# Reading a minibinder's interface with a TPR-like protein

The target is a TPR-like protein from the alga Coccomyxa, possibly a single domain of it.

Target sequence: MSSSIHFGLRKRQKIEVPPQAFSDPDEDSDLPESEQDVEAQVKQLQEEGSRYAEDGQYSAAIRTWDRAIAMRPSNAVLHELKAQVLLDAGQPWAAVQSALKATSLDETWPDGFLTLSRAQFNFGEPEEALISINEALRLQPDHPDALREITDIKAQVQRRIGQPVPLRAPTEEPGGALV

The binder is a helical miniprotein of 74 residues.

Starting sequence: SDDEELYELFLKIVLLYEQIRKDPGLSEEEKHEKRKALRRFLERRLSDEEKERFARYFQAYMNGNGEDIFALVR

The site on the target combines aromatic side chains (Trp93, Phe121, Phe123), an acidic stretch (Glu125, Glu127, Glu128), and Arg160 with the proline-rich segment beyond it. All structures and binding outcomes here come from computation, not experiment. Each trial is compared with the working design, the best one so far.

## Trial 1: H32R

Q: The binder's His32 hydrogen-bonds to target Glu128 and packs against it and Ile131. What happens with arginine here?

A: The substitution is predicted to impair binding sharply and is dropped. Arg32 only grazes those two residues. An opposite charge looks attractive beside glutamate, but in this design the longer side chain apparently fails to replace histidine's close fit.

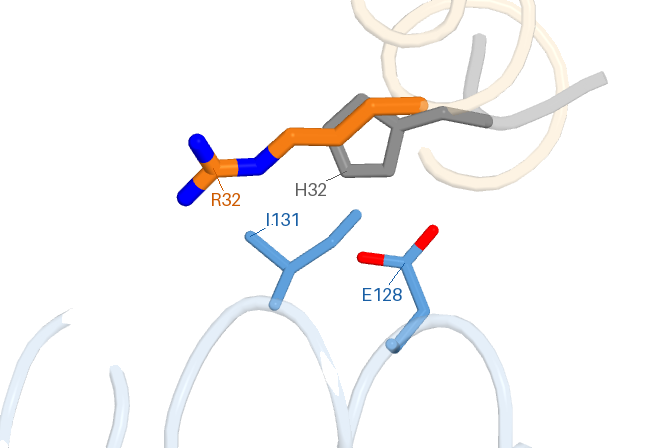
H32R beside target Glu128 and Ile131, with the old side chain gray, the new one orange and target residues blue. Throughout, dashed lines are the polar contacts of just the one model drawn; some don't hold up in repeat predictions, and the text doesn't count them.

## Trial 2: E18S and F58Y

Q: Binder Glu18 forms a salt bridge with target Arg160 and rests on Val165, while binder Phe58 lies against target Phe123 and Gly124. How do serine and tyrosine fare?

A: Predicted binding is impaired, so neither stays. Ser18 makes no lasting contact, and Tyr58 keeps only Gly124. The lost salt bridge, the lost aromatic packing or both could be responsible.

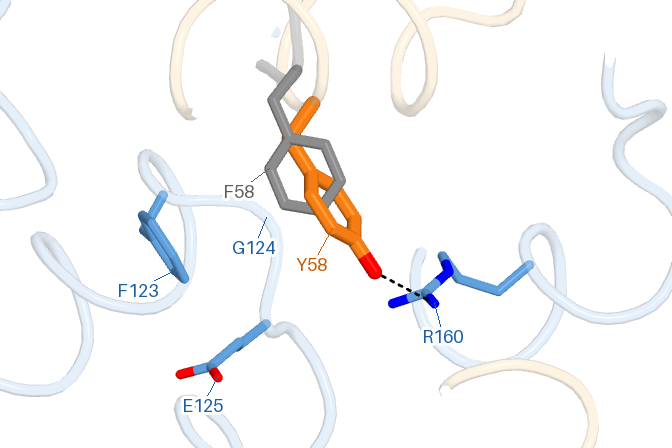
F58Y with target Phe123, Gly124, Glu125 and Arg160.

## Trial 3: E18R and F54Q

Q: What if binder Glu18, the partner of target Arg160, becomes arginine, and binder Phe54, which sits against target Trp93, becomes glutamine?

A: The pair is predicted to impair binding severely and is discarded. No reliable bound structure emerges. Charge repulsion from Arg160 and the loss of a hydrophobic ring are both plausible causes.

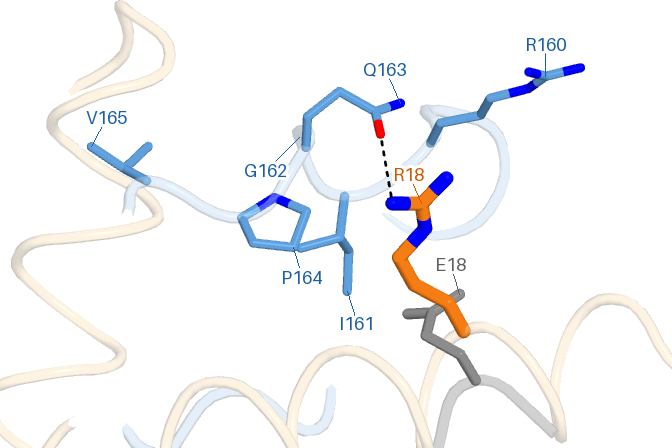
E18R with target Arg160 through Val165.

## Trial 4: K51R

Q: Binder Lys51 lies against target Trp93. Does another positive side chain make a difference?

A: Arginine is predicted to improve binding and joins the working design. It still touches Trp93, while the binder shifts and its Arg39 and Leu46 lose contacts with target Val96 and Trp93, respectively. Arginine's flat guanidinium group may suit the tryptophan ring better, though the contacts alone do not explain the gain.

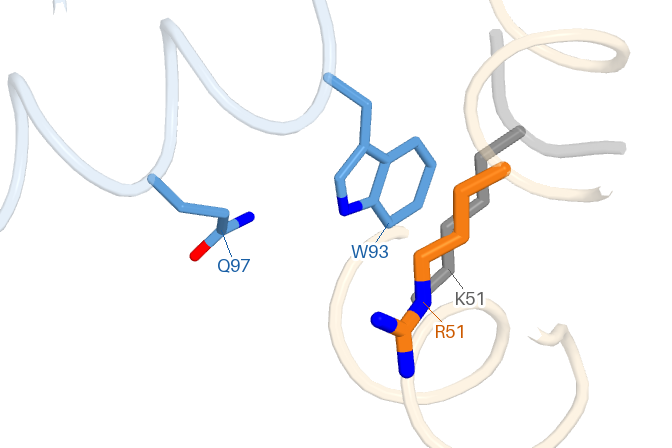
K51R with target Trp93 and Gln97.

## Trial 5: K22L, Q59F and M62V

Q: Binder Lys22 has no lasting target contact. Binder Gln59 packs on target Asn122 and hydrogen-bonds to its backbone, and binder Met62 touches target Gly124 and Arg160. What do three hydrophobic replacements do?

A: Together they are predicted to improve binding, and all are carried forward. In a shifted pose, Phe59 covers target Phe121 and Asn122. Val62 retains methionine's partners and adds Pro126 and a backbone hydrogen bond to Gln156, while Leu22 brushes Gln163 and Val165. Broader nonpolar packing may outweigh glutamine's lost hydrogen bond, but no single substitution can be credited.

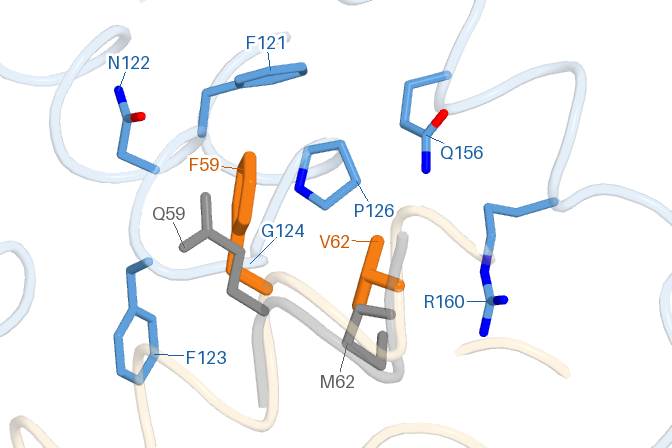
M62V and Q59F, with the old binder laid onto the new pose, near target Phe121, Asn122, Pro126, Gln156 and Arg160.

## Trial 6: R21E, R35L and Y61F

Q: Binder Arg21 packs on target Arg160 and hydrogen-bonds to its backbone despite their like charges. Binder Arg35 forms a salt bridge with target Glu128, and binder Tyr61 rests on target Pro166. What follows from replacing all three?

A: The prediction is a large impairment of binding, with no dependable pose, and the set is rejected. Removing two arginines beside the target's acidic stretch is a plausible cause, although this trial cannot separate the substitutions.

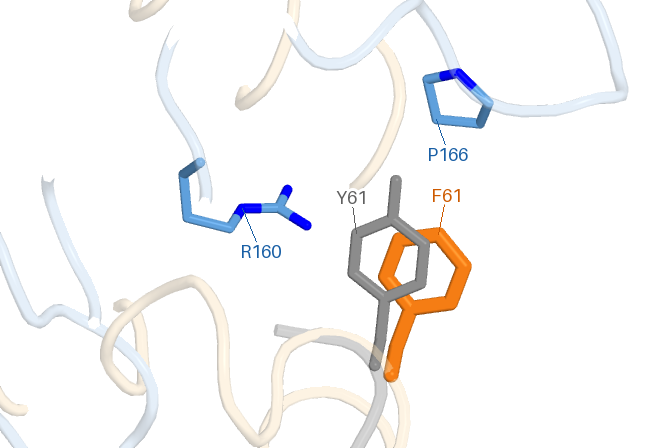
Y61F, laid onto the earlier design's pose, with target Arg160 and Pro166.

## Trial 7: Y61F

Q: Binder Tyr61 rests on target Pro166. What does removing its hydroxyl do on its own?

A: Predicted binding is essentially unchanged, so tyrosine stays. The pose shifts and Phe61 meets target Leu167 instead. The hydroxyl seems dispensable, which points to R21E, R35L or the combination as the trouble in trial 6.

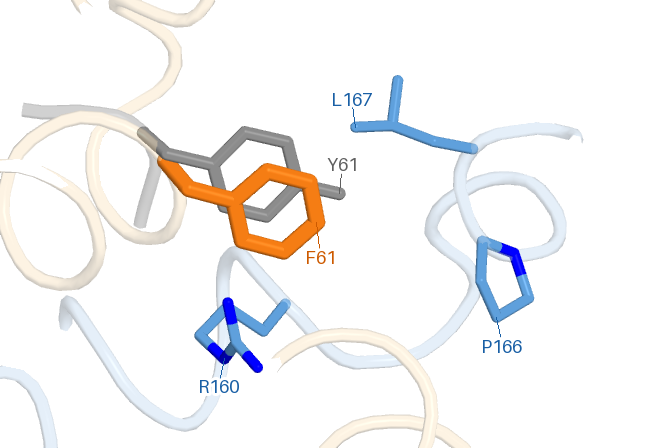
Y61F with target Arg160, Pro166 and Leu167.

## Trial 8: L15W and R21D

Q: Binder Leu15 just grazes target Pro166, and binder Arg21 hydrogen-bonds to the backbone of target Arg160. How do tryptophan and aspartate compare?

A: They are predicted to impair binding and are left behind. As the pose shifts, Trp15 reaches target Pro170. Asp21 gains a salt bridge with Arg160, but loses the backbone hydrogen bond and sits near the negative Glu127. That may be a poor trade, though the bulky tryptophan could also contribute.

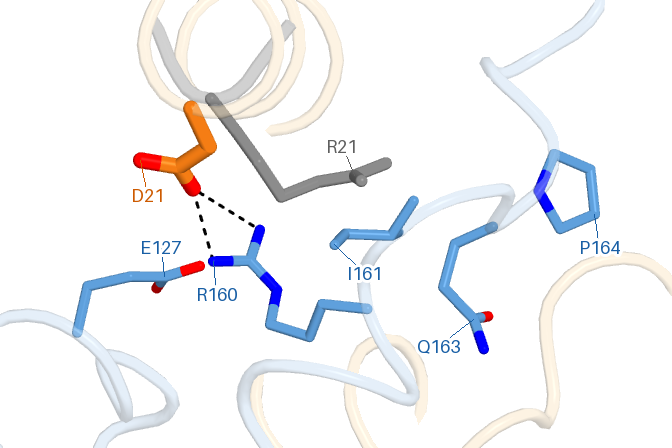
R21D with target Glu127, Arg160, Ile161, Gln163 and Pro164.

## Trial 9: V14I and F58L

Q: Binder Val14 now has no lasting target contact, while binder Phe58 packs against target Phe123 and Gly124. What happens when one grows and the other shrinks?

A: This pair is predicted to improve binding, and both enter the working design. Ile14 stays off the target, Leu58 keeps both partners, and binder Val62 loses touch with Gly124. Position 58 apparently needs no aromatic ring. The contacts do not explain the gain, which might involve packing within the binder.

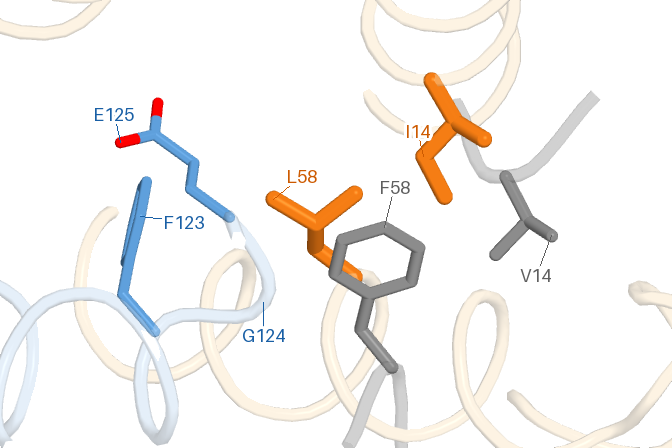
F58L and V14I, with target Phe123, Gly124 and Glu125.

## Trial 10: G66A and E67G

Q: Gly66 and Glu67 occupy a binder loop without steady target contacts. Does moving the glycine one place along matter?

A: Binding is predicted to stay about level, and neither substitution is kept. The pose shifts, but neither new residue engages the target, which probably explains the indifference.

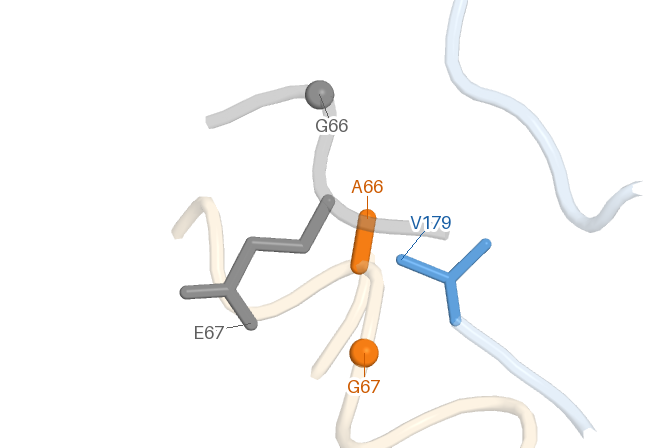
G66A and E67G, with the old binder laid onto the new pose, and target Val179.

## Trial 11: H32R and Y61F

Q: Binder His32 still contacts target Glu128 and Ile131, and binder Tyr61 touches target Pro166. How do these two substitutions behave in the current working design?

A: Little changes in predicted binding, so neither is adopted. Arg32 now forms a salt bridge with Glu128 and packs on Ile131, and Phe61 meets Leu167. Binder Arg21 and Asn63 lose hydrogen bonds to target Gln163 and Gln156, respectively. The contrast with trial 1 suggests that arginine's fit depends on the surrounding interface.

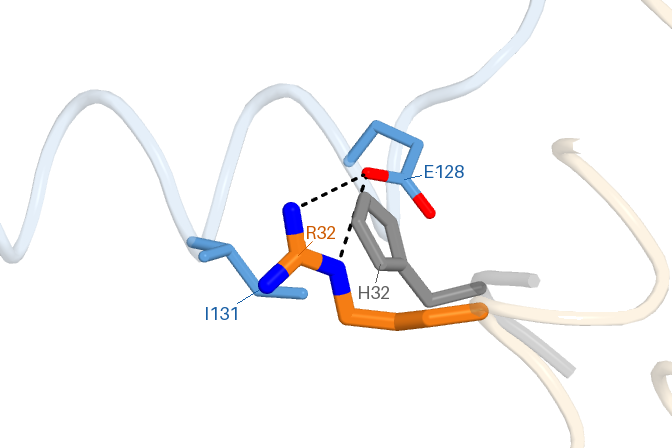
H32R with target Glu128 and Ile131.

## Trial 12: G66A

Q: The binder's Gly66 makes no lasting target contact. What does adding a methyl group do by itself?

A: It makes no appreciable difference to predicted binding, and glycine remains. Ala66 also stays clear of the target, so the loop seems to accept either residue.

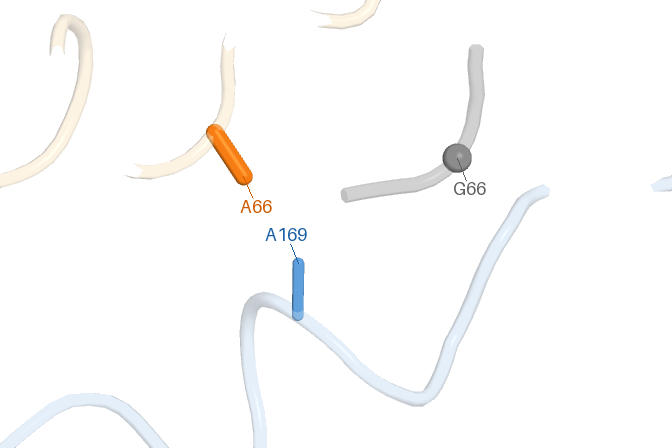
G66A, with the old binder laid onto the new pose, and target Ala169.

## Trial 13: H32R, E67G and F70Y

Q: Binder His32 hydrogen-bonds to target Glu128, binder Glu67 has no steady partner, and binder Phe70 rests on target Pro170. What comes of changing them together?

A: Predicted binding holds roughly steady, and the working design stands. Arg32 pairs with Glu128 and touches Ile131, Gly67 brushes Pro166, and Tyr70 spreads across Arg168, Ala169 and Pro170. Extra contact with this outlying target segment seems to add little.

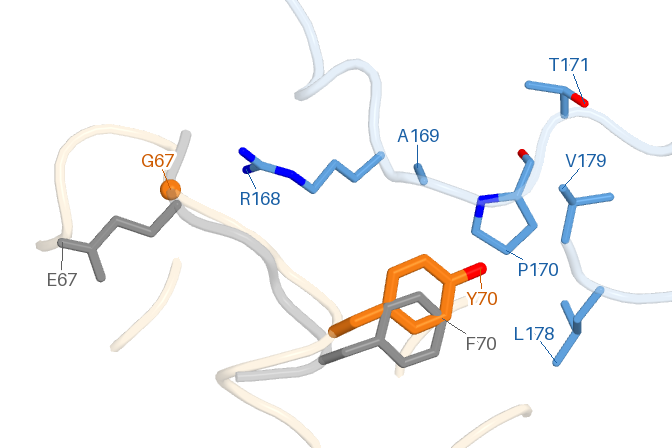
F70Y and E67G, with target Arg168 through Thr171, Leu178 and Val179.

## Trial 14: H32R and R45V

Q: Binder His32 sits against target Glu128 and Ile131, whereas binder Arg45 has no lasting target contact. What do arginine and valine bring?

A: The pair is predicted to leave binding much as it was and is not retained. Arg32 forms the Glu128 salt bridge and keeps Ile131, Val45 stays off the target, and binder Arg39 loses target Phe123. The salt bridge appears to stand in for histidine's hydrogen bond without bettering it.

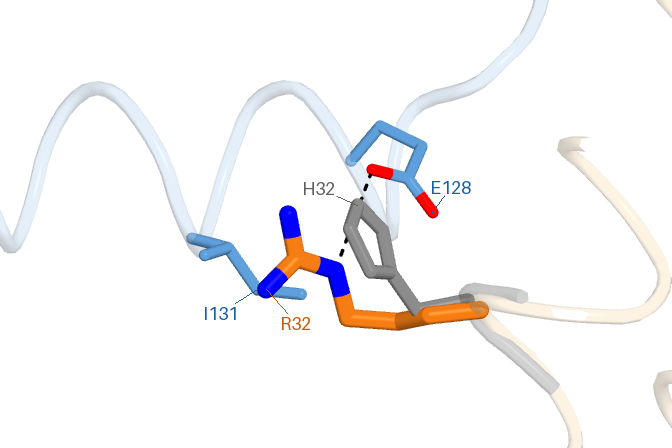
H32R with target Glu128 and Ile131.

## Trial 15: R21I, L42D and F70Y

Q: Binder Arg21 hydrogen-bonds to the backbone of target Arg160 and Gln163. Binder Leu42 packs on target Trp93, and binder Phe70 on target Pro170. How does this trio of substitutions fare?

A: Binding is predicted to be greatly impaired, and all three are dropped. The pose shifts. Ile21 touches Glu127 and Arg160 without the hydrogen bonds, while Asp42 and Tyr70 have no steady partners. Binder Arg39 also loses target Trp93 and Phe123. Since F70Y is tolerated in trial 13, the lost hydrogen bonds and the charge introduced near Trp93 are the likelier causes.

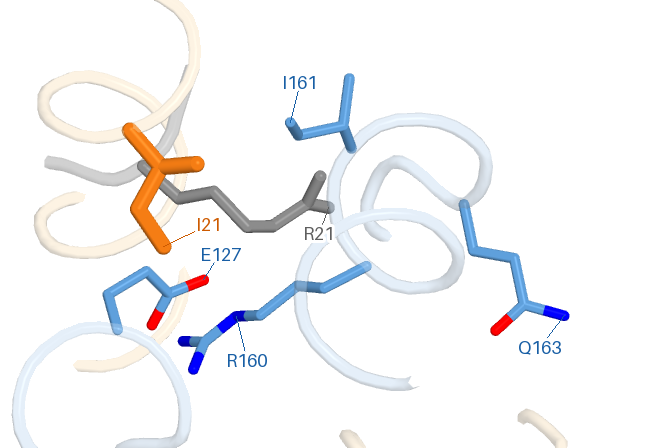
R21I with target Glu127, Arg160, Ile161 and Gln163.

## Trial 16: Q19K, N65F and F70D

Q: Binder Gln19 skims target Ala177 and Leu178, binder Asn65 touches target Arg159, and binder Phe70 rests on target Pro170. What happens when all three change character?

A: Predicted binding is about the same, so none is carried forward. In a shifted pose, Lys19 and Phe65 lack steady contacts, while Asp70 forms a salt bridge with target Arg168. These peripheral positions seem permissive, although gains and losses could be cancelling.

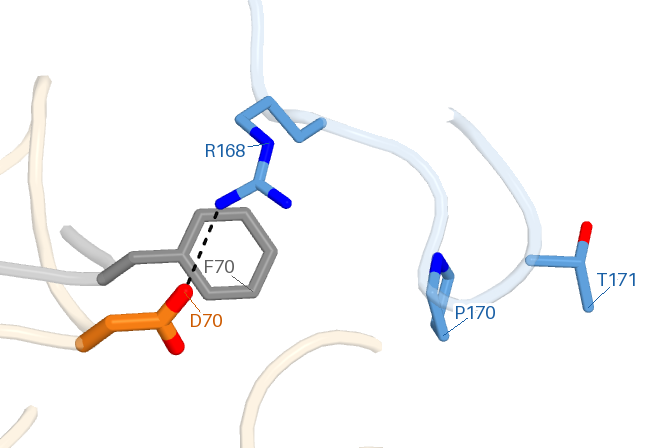
F70D with target Arg168, Pro170 and Thr171.

## What this target wants from a binder

The best design comes from trial 9 and carries V14I, K22L, K51R, L58 from F58L, Q59F and M62V. It has a confidently modelled interface and is predicted to bind far better than the starting design.

Final sequence: SDDEELYELFLKIILLYEQIRLDPGLSEEEKHEKRKALRRFLERRLSDEERERFARYLFAYVNGNGEDIFALVR

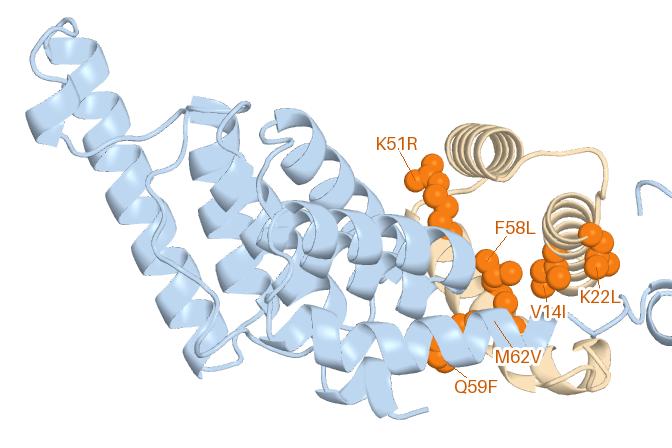
The final complex, with the target pale blue, the binder pale orange and the side chains that differ from the start as orange spheres.

The predictions favor close packing on the target's aromatic patch. Binder Arg51 and Leu42 lie against target Trp93, and binder Glu52 hydrogen-bonds to the backbone there. Binder Phe54, Ala55, Leu58, Phe59 and Val62 form a nonpolar face along target Phe121 through Pro126. Of the retained substitutions, only K51R shows its predicted benefit in isolation.

Around that patch, the predictions favor specific polar partners: binder Glu18 for target Arg160, binder Arg21 for the nearby target backbone, and binder Arg35 and Arg39 for target Glu128 and Glu125. Histidine is the safer choice at binder position 32, where arginine is tolerated only in later designs. Position 61 accepts tyrosine or phenylalanine, and positions 65 to 70 tolerate the changes tried with little effect except in one combination.

The changes to avoid are replacing binder Glu18 or Arg21, removing the Arg35 salt bridge, and making positions 42, 54 or 58 more polar. Each appears only alongside other substitutions, but every such combination is predicted to impair binding.